# Editing a nanobody against a bacterial helix-turn-helix domain-containing protein

Target, a bacterial helix-turn-helix domain-containing protein: MAHQETGAERLLTEAEVADRLSVKRQTLQAWRARGHGPGFIKVGAAVRYSSAAVAAWLATRTVTPRVGRGGVAL

Starting nanobody, numbered sequentially along the chain: QVQLVESGGGLVQAGGSLRLSCAASGFTFSTSDFHWYRQAPGKEREWVAAIFAAGGRTHYADSVKGRFTISRDNAKNTVYLQMNSLKPEDTAVYYCNVVVIISEEYYRTYWGQGTQVTVSS

Co-folded model of the target and the binder:
Amino acid sequence: MAHQETGAERLLTEAEVADRLSVKRQTLQAWRARGHGPGFIKVGAAVRYSSAAVAAWLATRTVTPRVGRGGVAL
Amino acid sequence: QVQLVESGGGLVQAGGSLRLSCAASGFTFSTSDFHWYRQAPGKEREWVAAIFAAGGRTHYADSVKGRFTISRDNAKNTVYLQMNSLKPEDTAVYYCNVVVIISEEYYRTYWGQGTQVTVSS
């Protein structure tokens, strides 16, 4: 998509990210304190996430299935 | 006007190193998150690495972890991707991407035009 400017996209709240990842908000808070989890943005006092940040973090959690001899990945 | 200009690509032998740069202008650099993506011929674009303004956190795709390092220099408004131990599989056009905060509720993303990296065996 070279040369295309994307339109404005909505920032995700902590609650929305927690729901998407099936974790509690407290889990996201603990991850941020430990340097783990999706990248986040501070807007004033609020914590926000871009969809890109959540997707990037999820990509680090993707495990490539091990393919045995003659086997087929699921 | 937002501009991202990638540079530093080229041809390198397997095992070699390259450092890519993404020079940025037209927005507040220090509060923006940056990503590198790459796209090999005939494949979908693949996320590679991210560096976030808050906390200076970085994330890497499993395929590059331990070999690539993303960094930023707020004084020069530039993001870098140090690529070590390059493999032919790393051959792709590399794109800089920025997430720019517009308000408490919205952001935009912008893409550079890309820089070619070719790793020969």

All structures and outcomes here came from computational prediction, not measurement, and real binding may differ.

## Step 1: Y110A

Y110A, in the nanobody's CDR3, left predicted affinity about level. The tyrosine had hydrogen-bonded to target E5 and rested against it. Alanine kept only the packing, while nanobody H59, I102 and R108 picked up contacts nearby or farther off. The hydrogen bond seemed dispensable, and the starting design remained the template, meaning the best design so far.

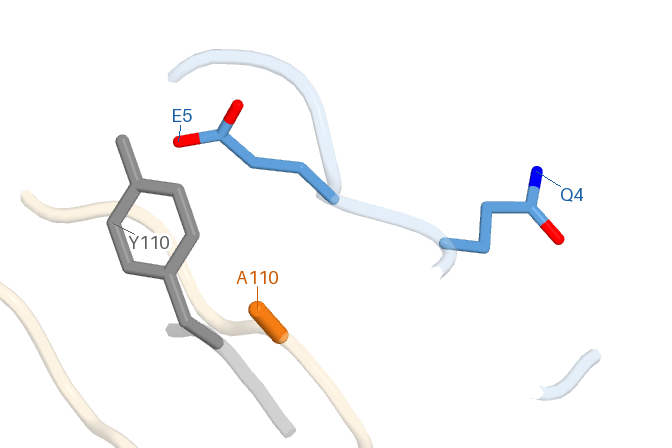
Y110A beside target Q4 and E5, with the old side chain gray, the new one orange and target residues blue. The close-ups each come from a single predicted structure, whose polar contacts are dashed; only those that persist from model to model count as bonds in the text.

## Step 2: H35S+F52H+I101L+T109V

H35S+F52H+I101L+T109V performed much like the template in silico and was not kept. In CDR1, serine gave up the histidine's contact with target A52. Histidine at CDR2 position 52 still lay against target G39 and A53, and leucine at CDR3 position 101 still met target L11 and I41, as might be expected from similarly shaped replacements. Position 109 stayed peripheral.

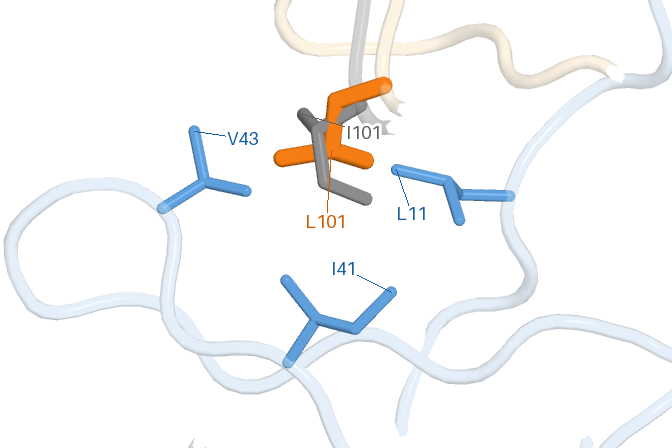
I101L with target L11, I41 and V43.

## Step 3: R57K+V99N+Y107R+T109D

R57K+V99N+Y107R+T109D was predicted to bind more weakly and was discarded. No reliable binding arrangement emerged, so the new contacts could not be read. The set replaced two well-connected residues: R57, which hydrogen-bonded to the backbone of target R32 and H36, and Y107, which spanned target E9, R10, L11, S50 and S51. No single edit could be blamed.

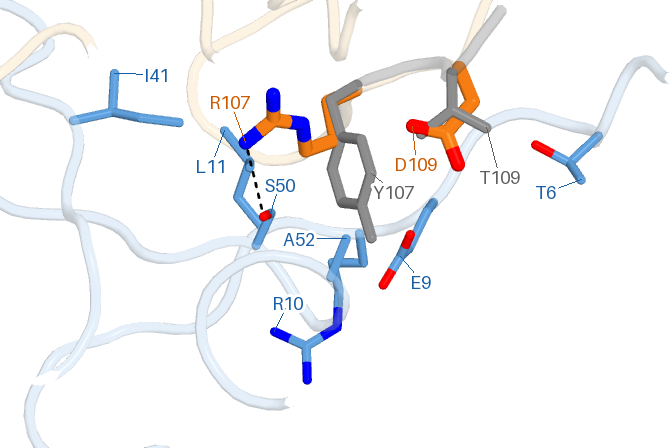
Y107R and T109D near target T6, E9, R10, L11, I41, S50 and A52.

## Step 4: R57I

With R57I in CDR2, predicted affinity rose sharply, and this became the template. Arginine had made its backbone hydrogen bonds and leaned on target R32, G35 and F40. Isoleucine retained only the F40 contact, and nanobody H59 gained one with target T60.

Fewer contacts thus gave a better result. Plausibly, a positive charge beside target R32 had cost more than the hydrogen bonds returned, while a compact hydrophobic side chain suited the F40 ring.

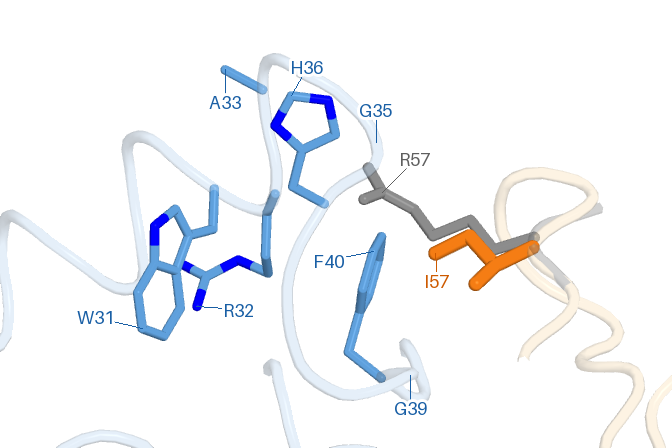
R57I among target R32, G35, H36, G39 and F40.

## Step 5: E105M

E105M in CDR3 made no appreciable difference by the score, so the template stood. Both residues formed a backbone-to-backbone hydrogen bond with target L11, an interaction that needs no particular side chain. Methionine also reached target R10, without evident benefit.

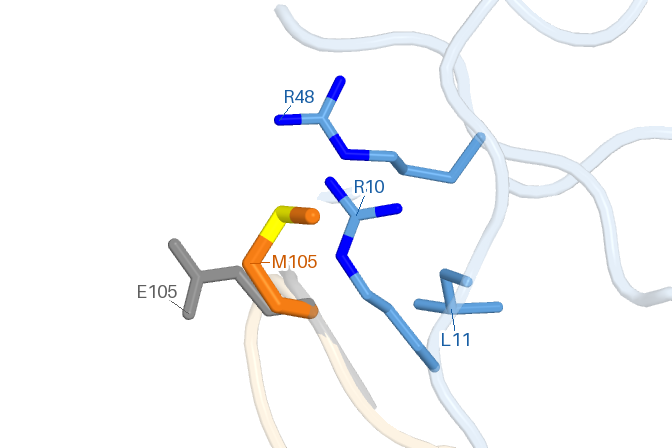
E105M next to target R10, L11 and R48.

## Step 6: F52L+I57E+E105Y+T109E

Predicted affinity fell steeply with F52L+I57E+E105Y+T109E, which could not be placed on the target with confidence and was dropped. The edits removed the aromatic ring over target G39 and A53, put a charge where isoleucine had met target F40, and added an acid at a position close to target E9. Any of these might have hurt, and the tyrosine at 105 could not be judged separately.

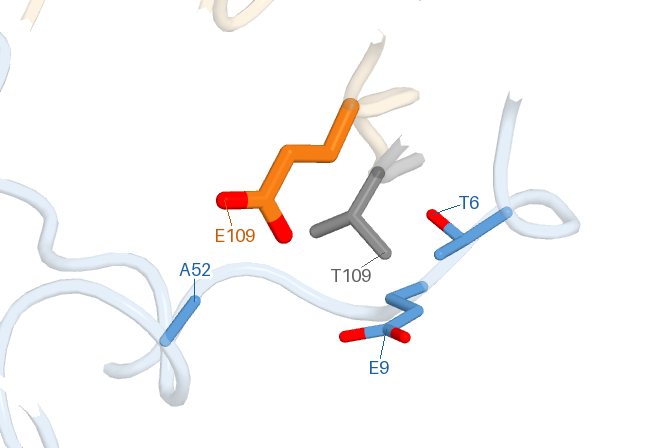
T109E near target T6, E9 and A52.

## Step 7: Y107V

Y107V in CDR3 was predicted to bind about as tightly as the template and was not adopted. Valine preserved the backbone pairing with target E9 and the packing against E9 and L11. It lost the tyrosine's other hydrogen bonds, to target E9 and S51, and its contacts with R10 and S50. Nanobody E104 also lost its bond to target R48. Apparently, backbone pairing and a modest hydrophobic side chain were enough here.

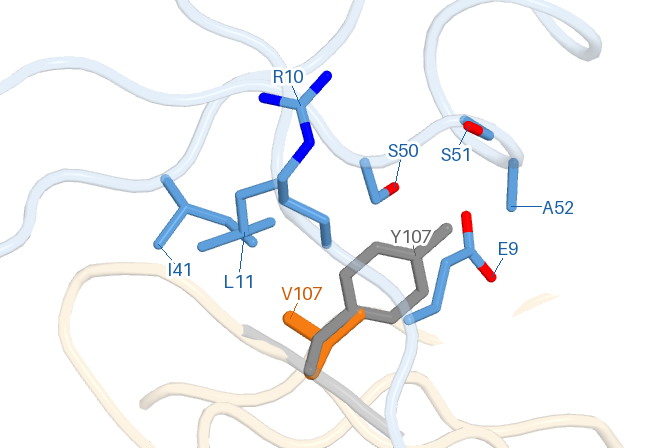
Y107V with target E9, R10, L11, S50 and S51.

## Step 8: A50Q

A50Q, in CDR2, underperformed badly in silico and was rejected. The alanine had only grazed A56 on a target helix, yet glutamine left no trustworthy model of the complex. The likeliest reading was that a longer, polar side chain did not fit between the two proteins. A residue with little contact can still matter by being small.

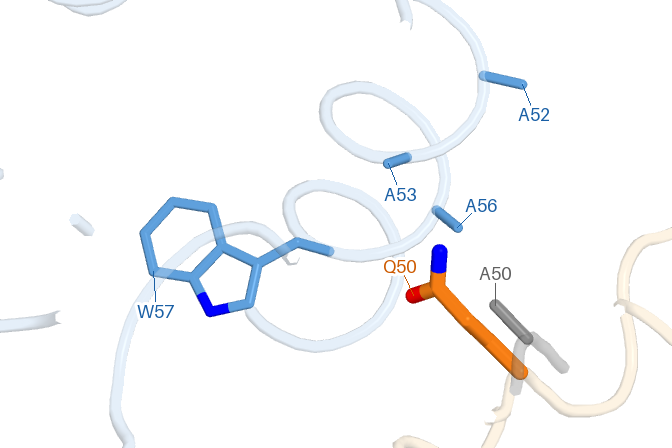
A50Q facing target A52, A53, A56 and W57.

## Step 9: V99L+E104P+E105S+Y106G

Predicted affinity was lower for V99L+E104P+E105S+Y106G, all in CDR3, and the template stayed. L99 gained contact with target A52, and S105 kept the backbone bond to target L11. However, P104 lost the packing on target V43 and the hydrogen bond to R48, while G106 lost the tyrosine's packing on target A8 and R10. Proline restricts a backbone and glycine loosens it, so altered loop shape may also have contributed.

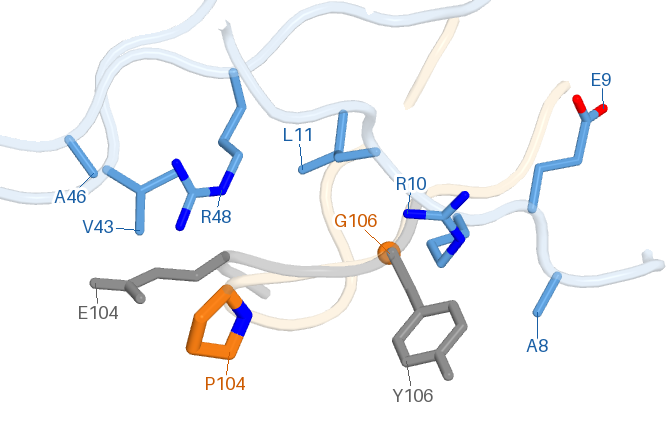
Y106G and E104P near target A8, R10, V43 and R48.

## Step 10: T109S

T109S neither raised nor lowered predicted affinity noticeably and was set aside. Threonine had merely brushed target Q4 and E9, and serine brushed E5 and E9. Removing a methyl group so far out on the edge of the interface probably gave up very little.

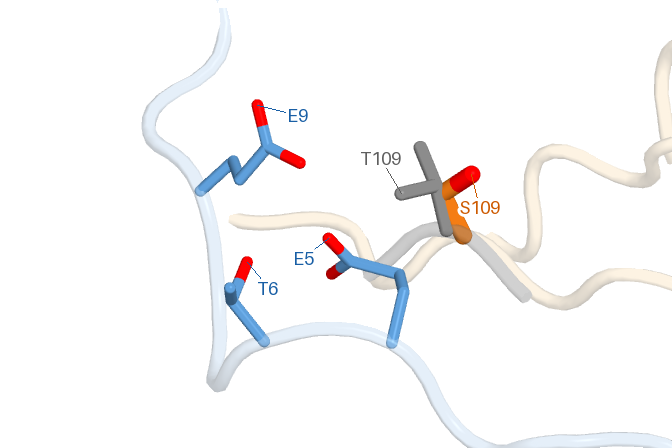
T109S beside target E5, T6 and E9.

## Step 11: Y107K

Y107K was far inferior by the score and was not kept. Lysine retained the backbone pairing with target E9, packed against E9, L11 and S50, and formed a salt bridge to E9. Framework residue W111 even gained contacts with target H3 and E5.

The contacts alone did not explain the drop. Valine had also lost the bond to target S51 and been tolerated, so the charge was the better suspect. Sheltering it beside target L11 and near R10 may have cost more than the salt bridge supplied.

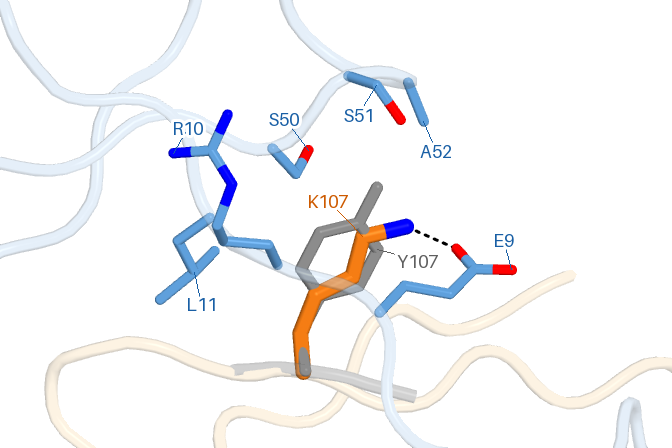
Y107K with target E9, R10, L11, S50 and S51.

## Step 12: Y110S

Predicted affinity held roughly steady with Y110S, and the template was unchanged. By now the tyrosine only skimmed target Q4, and serine made no consistent contact. As with alanine earlier, the ring appeared unnecessary.

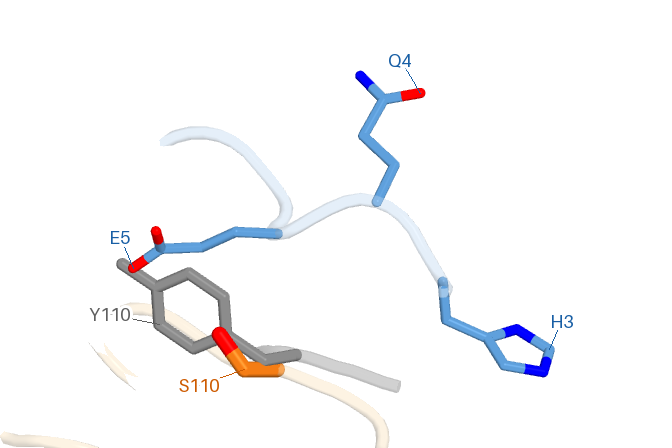
Y110S near target H3, Q4 and E5.

## Step 13: I101V+S103Q+E104Y+Y107Q

I101V+S103Q+E104Y+Y107Q underperformed in silico and was discarded. V101 still met target L11 and I41, while Q103 lost the serine's faint touch on L11. Y104 made neither of the glutamate's contacts with target V43 and R48. Q107 kept the backbone pairing with target E9 but lacked the tyrosine's other hydrogen bonds. This was the second weaker design to replace E104, a suggestive pattern, though neither isolated that edit.

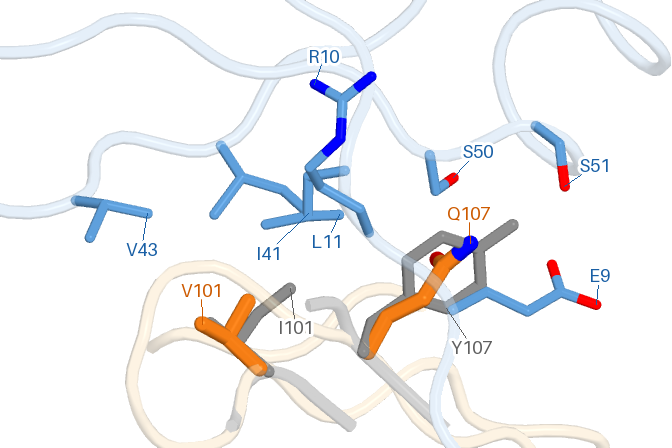
Y107Q and I101V with target E9, L11, I41, S50 and S51.

## Step 14: D33E

D33E in CDR1 was predicted to bind more tightly and joined R57I in the template. Aspartate had hardly reached target I41, whereas glutamate hydrogen-bonded to target S50. Nanobody V99 also settled against S50, and I57 against target G39. Since the charge was unchanged, the gain probably came from reach, with one more methylene bringing the carboxylate to a partner.

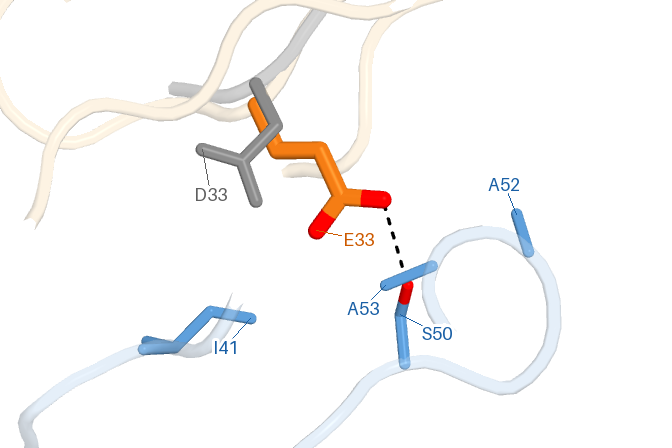
D33E near target I41, S50, A52 and A53.

## Step 15: Y106R

Y106R came out about even with the template by the score and was not carried forward. Tyrosine had lain along target A8, E9 and R10, while arginine touched only A8. The full aromatic contact seemed optional, and the positive charge found no salt bridge with target E9.

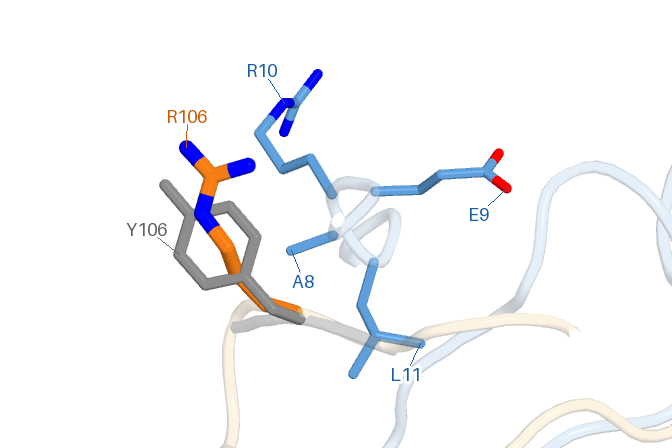
Y106R along target A8, E9, R10 and L11.

## Step 16: T109W

Predicted affinity fell with T109W, so the template kept its threonine. Where threonine had only skirted the target's N-terminal stretch, tryptophan paired its backbone with target E5 and packed against E5 and A52. Meanwhile, nanobody Y107 lost one hydrogen bond to target E9. The bulky ring may have disturbed its surroundings, although that lost bond was not a full explanation, since Y107V had managed without it.

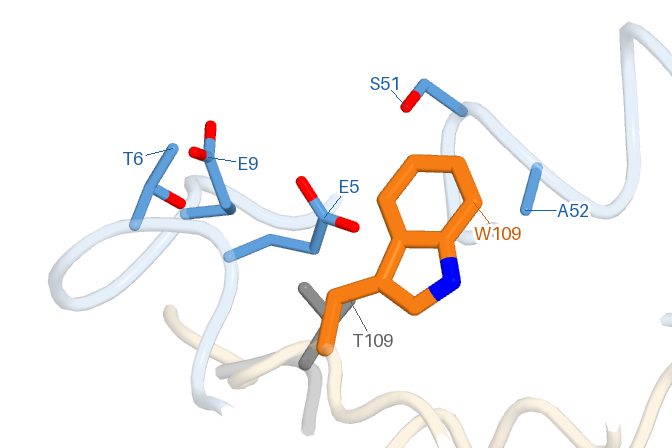
T109W with target E5, T6, E9, S51 and A52.

## Step 17: I57Q+I101P+Y106W+T109W

I57Q+I101P+Y106W+T109W outperformed the template in silico, and all four edits were carried forward. Q57 gave up packing on target G39 and F40 but hydrogen-bonded to the backbone of G35, H36 and G37. A neutral amide can satisfy such a loop without bringing a charge near target R32. P101 kept target I41 and lost L11, while W106 covered target A8, E9 and R10 as tyrosine had.

W109 sat differently this time, lying along target E5, T6 and G7 and hydrogen-bonding to T6 and G7. Nanobody R108 and Y110 also engaged T6, and E104 reached target A46, although H59 lost target T60. No edit could take sole credit, but the contrast with step 16 suggested that the effect of W109 depended on the other residues present.

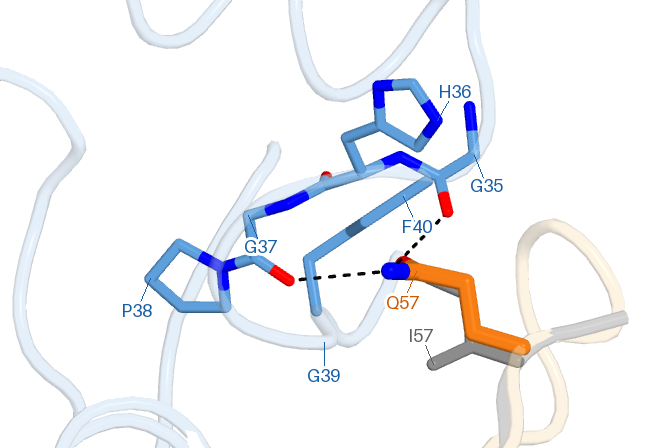
I57Q against the target loop from G35 to F40.

## Step 18: Y110V

Y110V left predicted affinity essentially where it was and was not adopted. Tyrosine had rested on target T6, valine touched Q4 instead, and nanobody W109 added contact with target A8. Position 110 again seemed tolerant, perhaps because the target's N-terminal stretch could adjust around it.

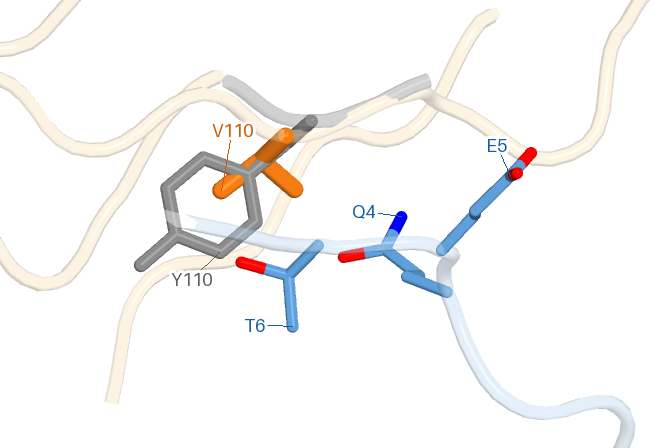
Y110V beside target Q4, E5 and T6.

## Step 19: E33D+F52W+A54L+Y107F

E33D+F52W+A54L+Y107F was predicted to bind much more weakly, gave no dependable complex and was rejected. It shortened the side chain that had reached target S50, enlarged two CDR2 residues lying against target G39, A53 and F40, and removed the hydroxyl at 107. Reversing D33E likely contributed, and crowding in CDR2 may have too. The missing hydroxyl was a weaker suspect, given the earlier tolerance for valine.

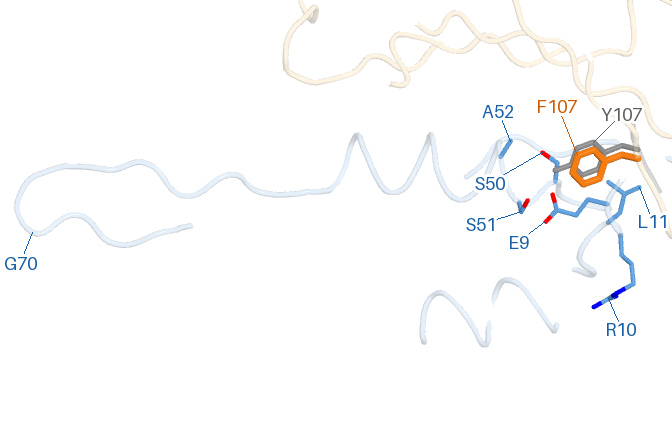
Y107F near target E9, R10, L11, S50 and S51.

## The final design

The best design was the step 17 template, which differed from the start by D33E+R57Q+I101P+Y106W+T109W. Its predicted affinity was far higher than the starting nanobody's, and its interface was modelled with confidence.

Final sequence: QVQLVESGGGLVQAGGSLRLSCAASGFTFSTSEFHWYRQAPGKEREWVAAIFAAGGQTHYADSVKGRFTISRDNAKNTVYLQMNSLKPEDTAVYYCNVVVPISEEWYRWYWGQGTQVTVSS

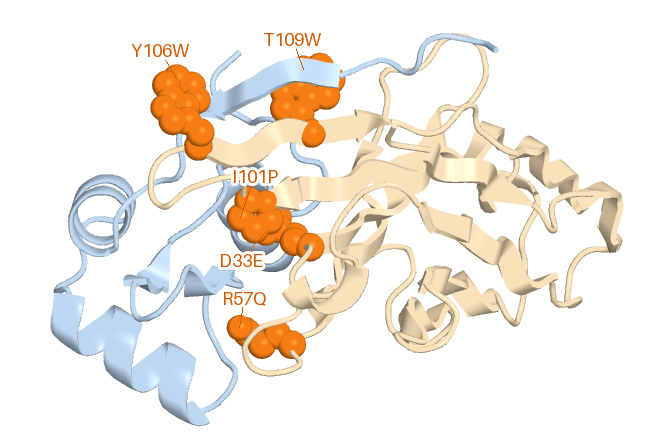
The final complex, with the target pale blue, the nanobody pale orange and side chains that differ from the start as orange spheres.

## What the predictions favored for this target

The predictions favored a CDR3 running along the target's N-terminal segment, with the backbones of nanobody residues 105, 107, 109 and 111 paired to target L11, E9, G7 and E5. Position 107 suited tyrosine or the smaller, hydrophobic valine. E104, which ended up against target V43 and A46 and salt-bridged to R48, looked worth keeping, though it was never changed alone. Positions 105, 106 and 110 tolerated quite different side chains.

In CDR2, position 57 did best uncharged, either as isoleucine against target F40 or, within a combination, as glutamine bonded to the G35 to G37 backbone. In CDR1, position 33 favored glutamate, long enough to reach target S50. Nanobody H35, W47 and F52 covered the alanine-rich target helix, with a small A50 among them.

The predictions argued against lysine at 107, arginine at 57, glutamine at 50 and tryptophan at 109 without its accompanying edits. Extra contacts, even a salt bridge, did not reliably raise predicted affinity when the side chain's size or charge seemed ill-suited to its surroundings.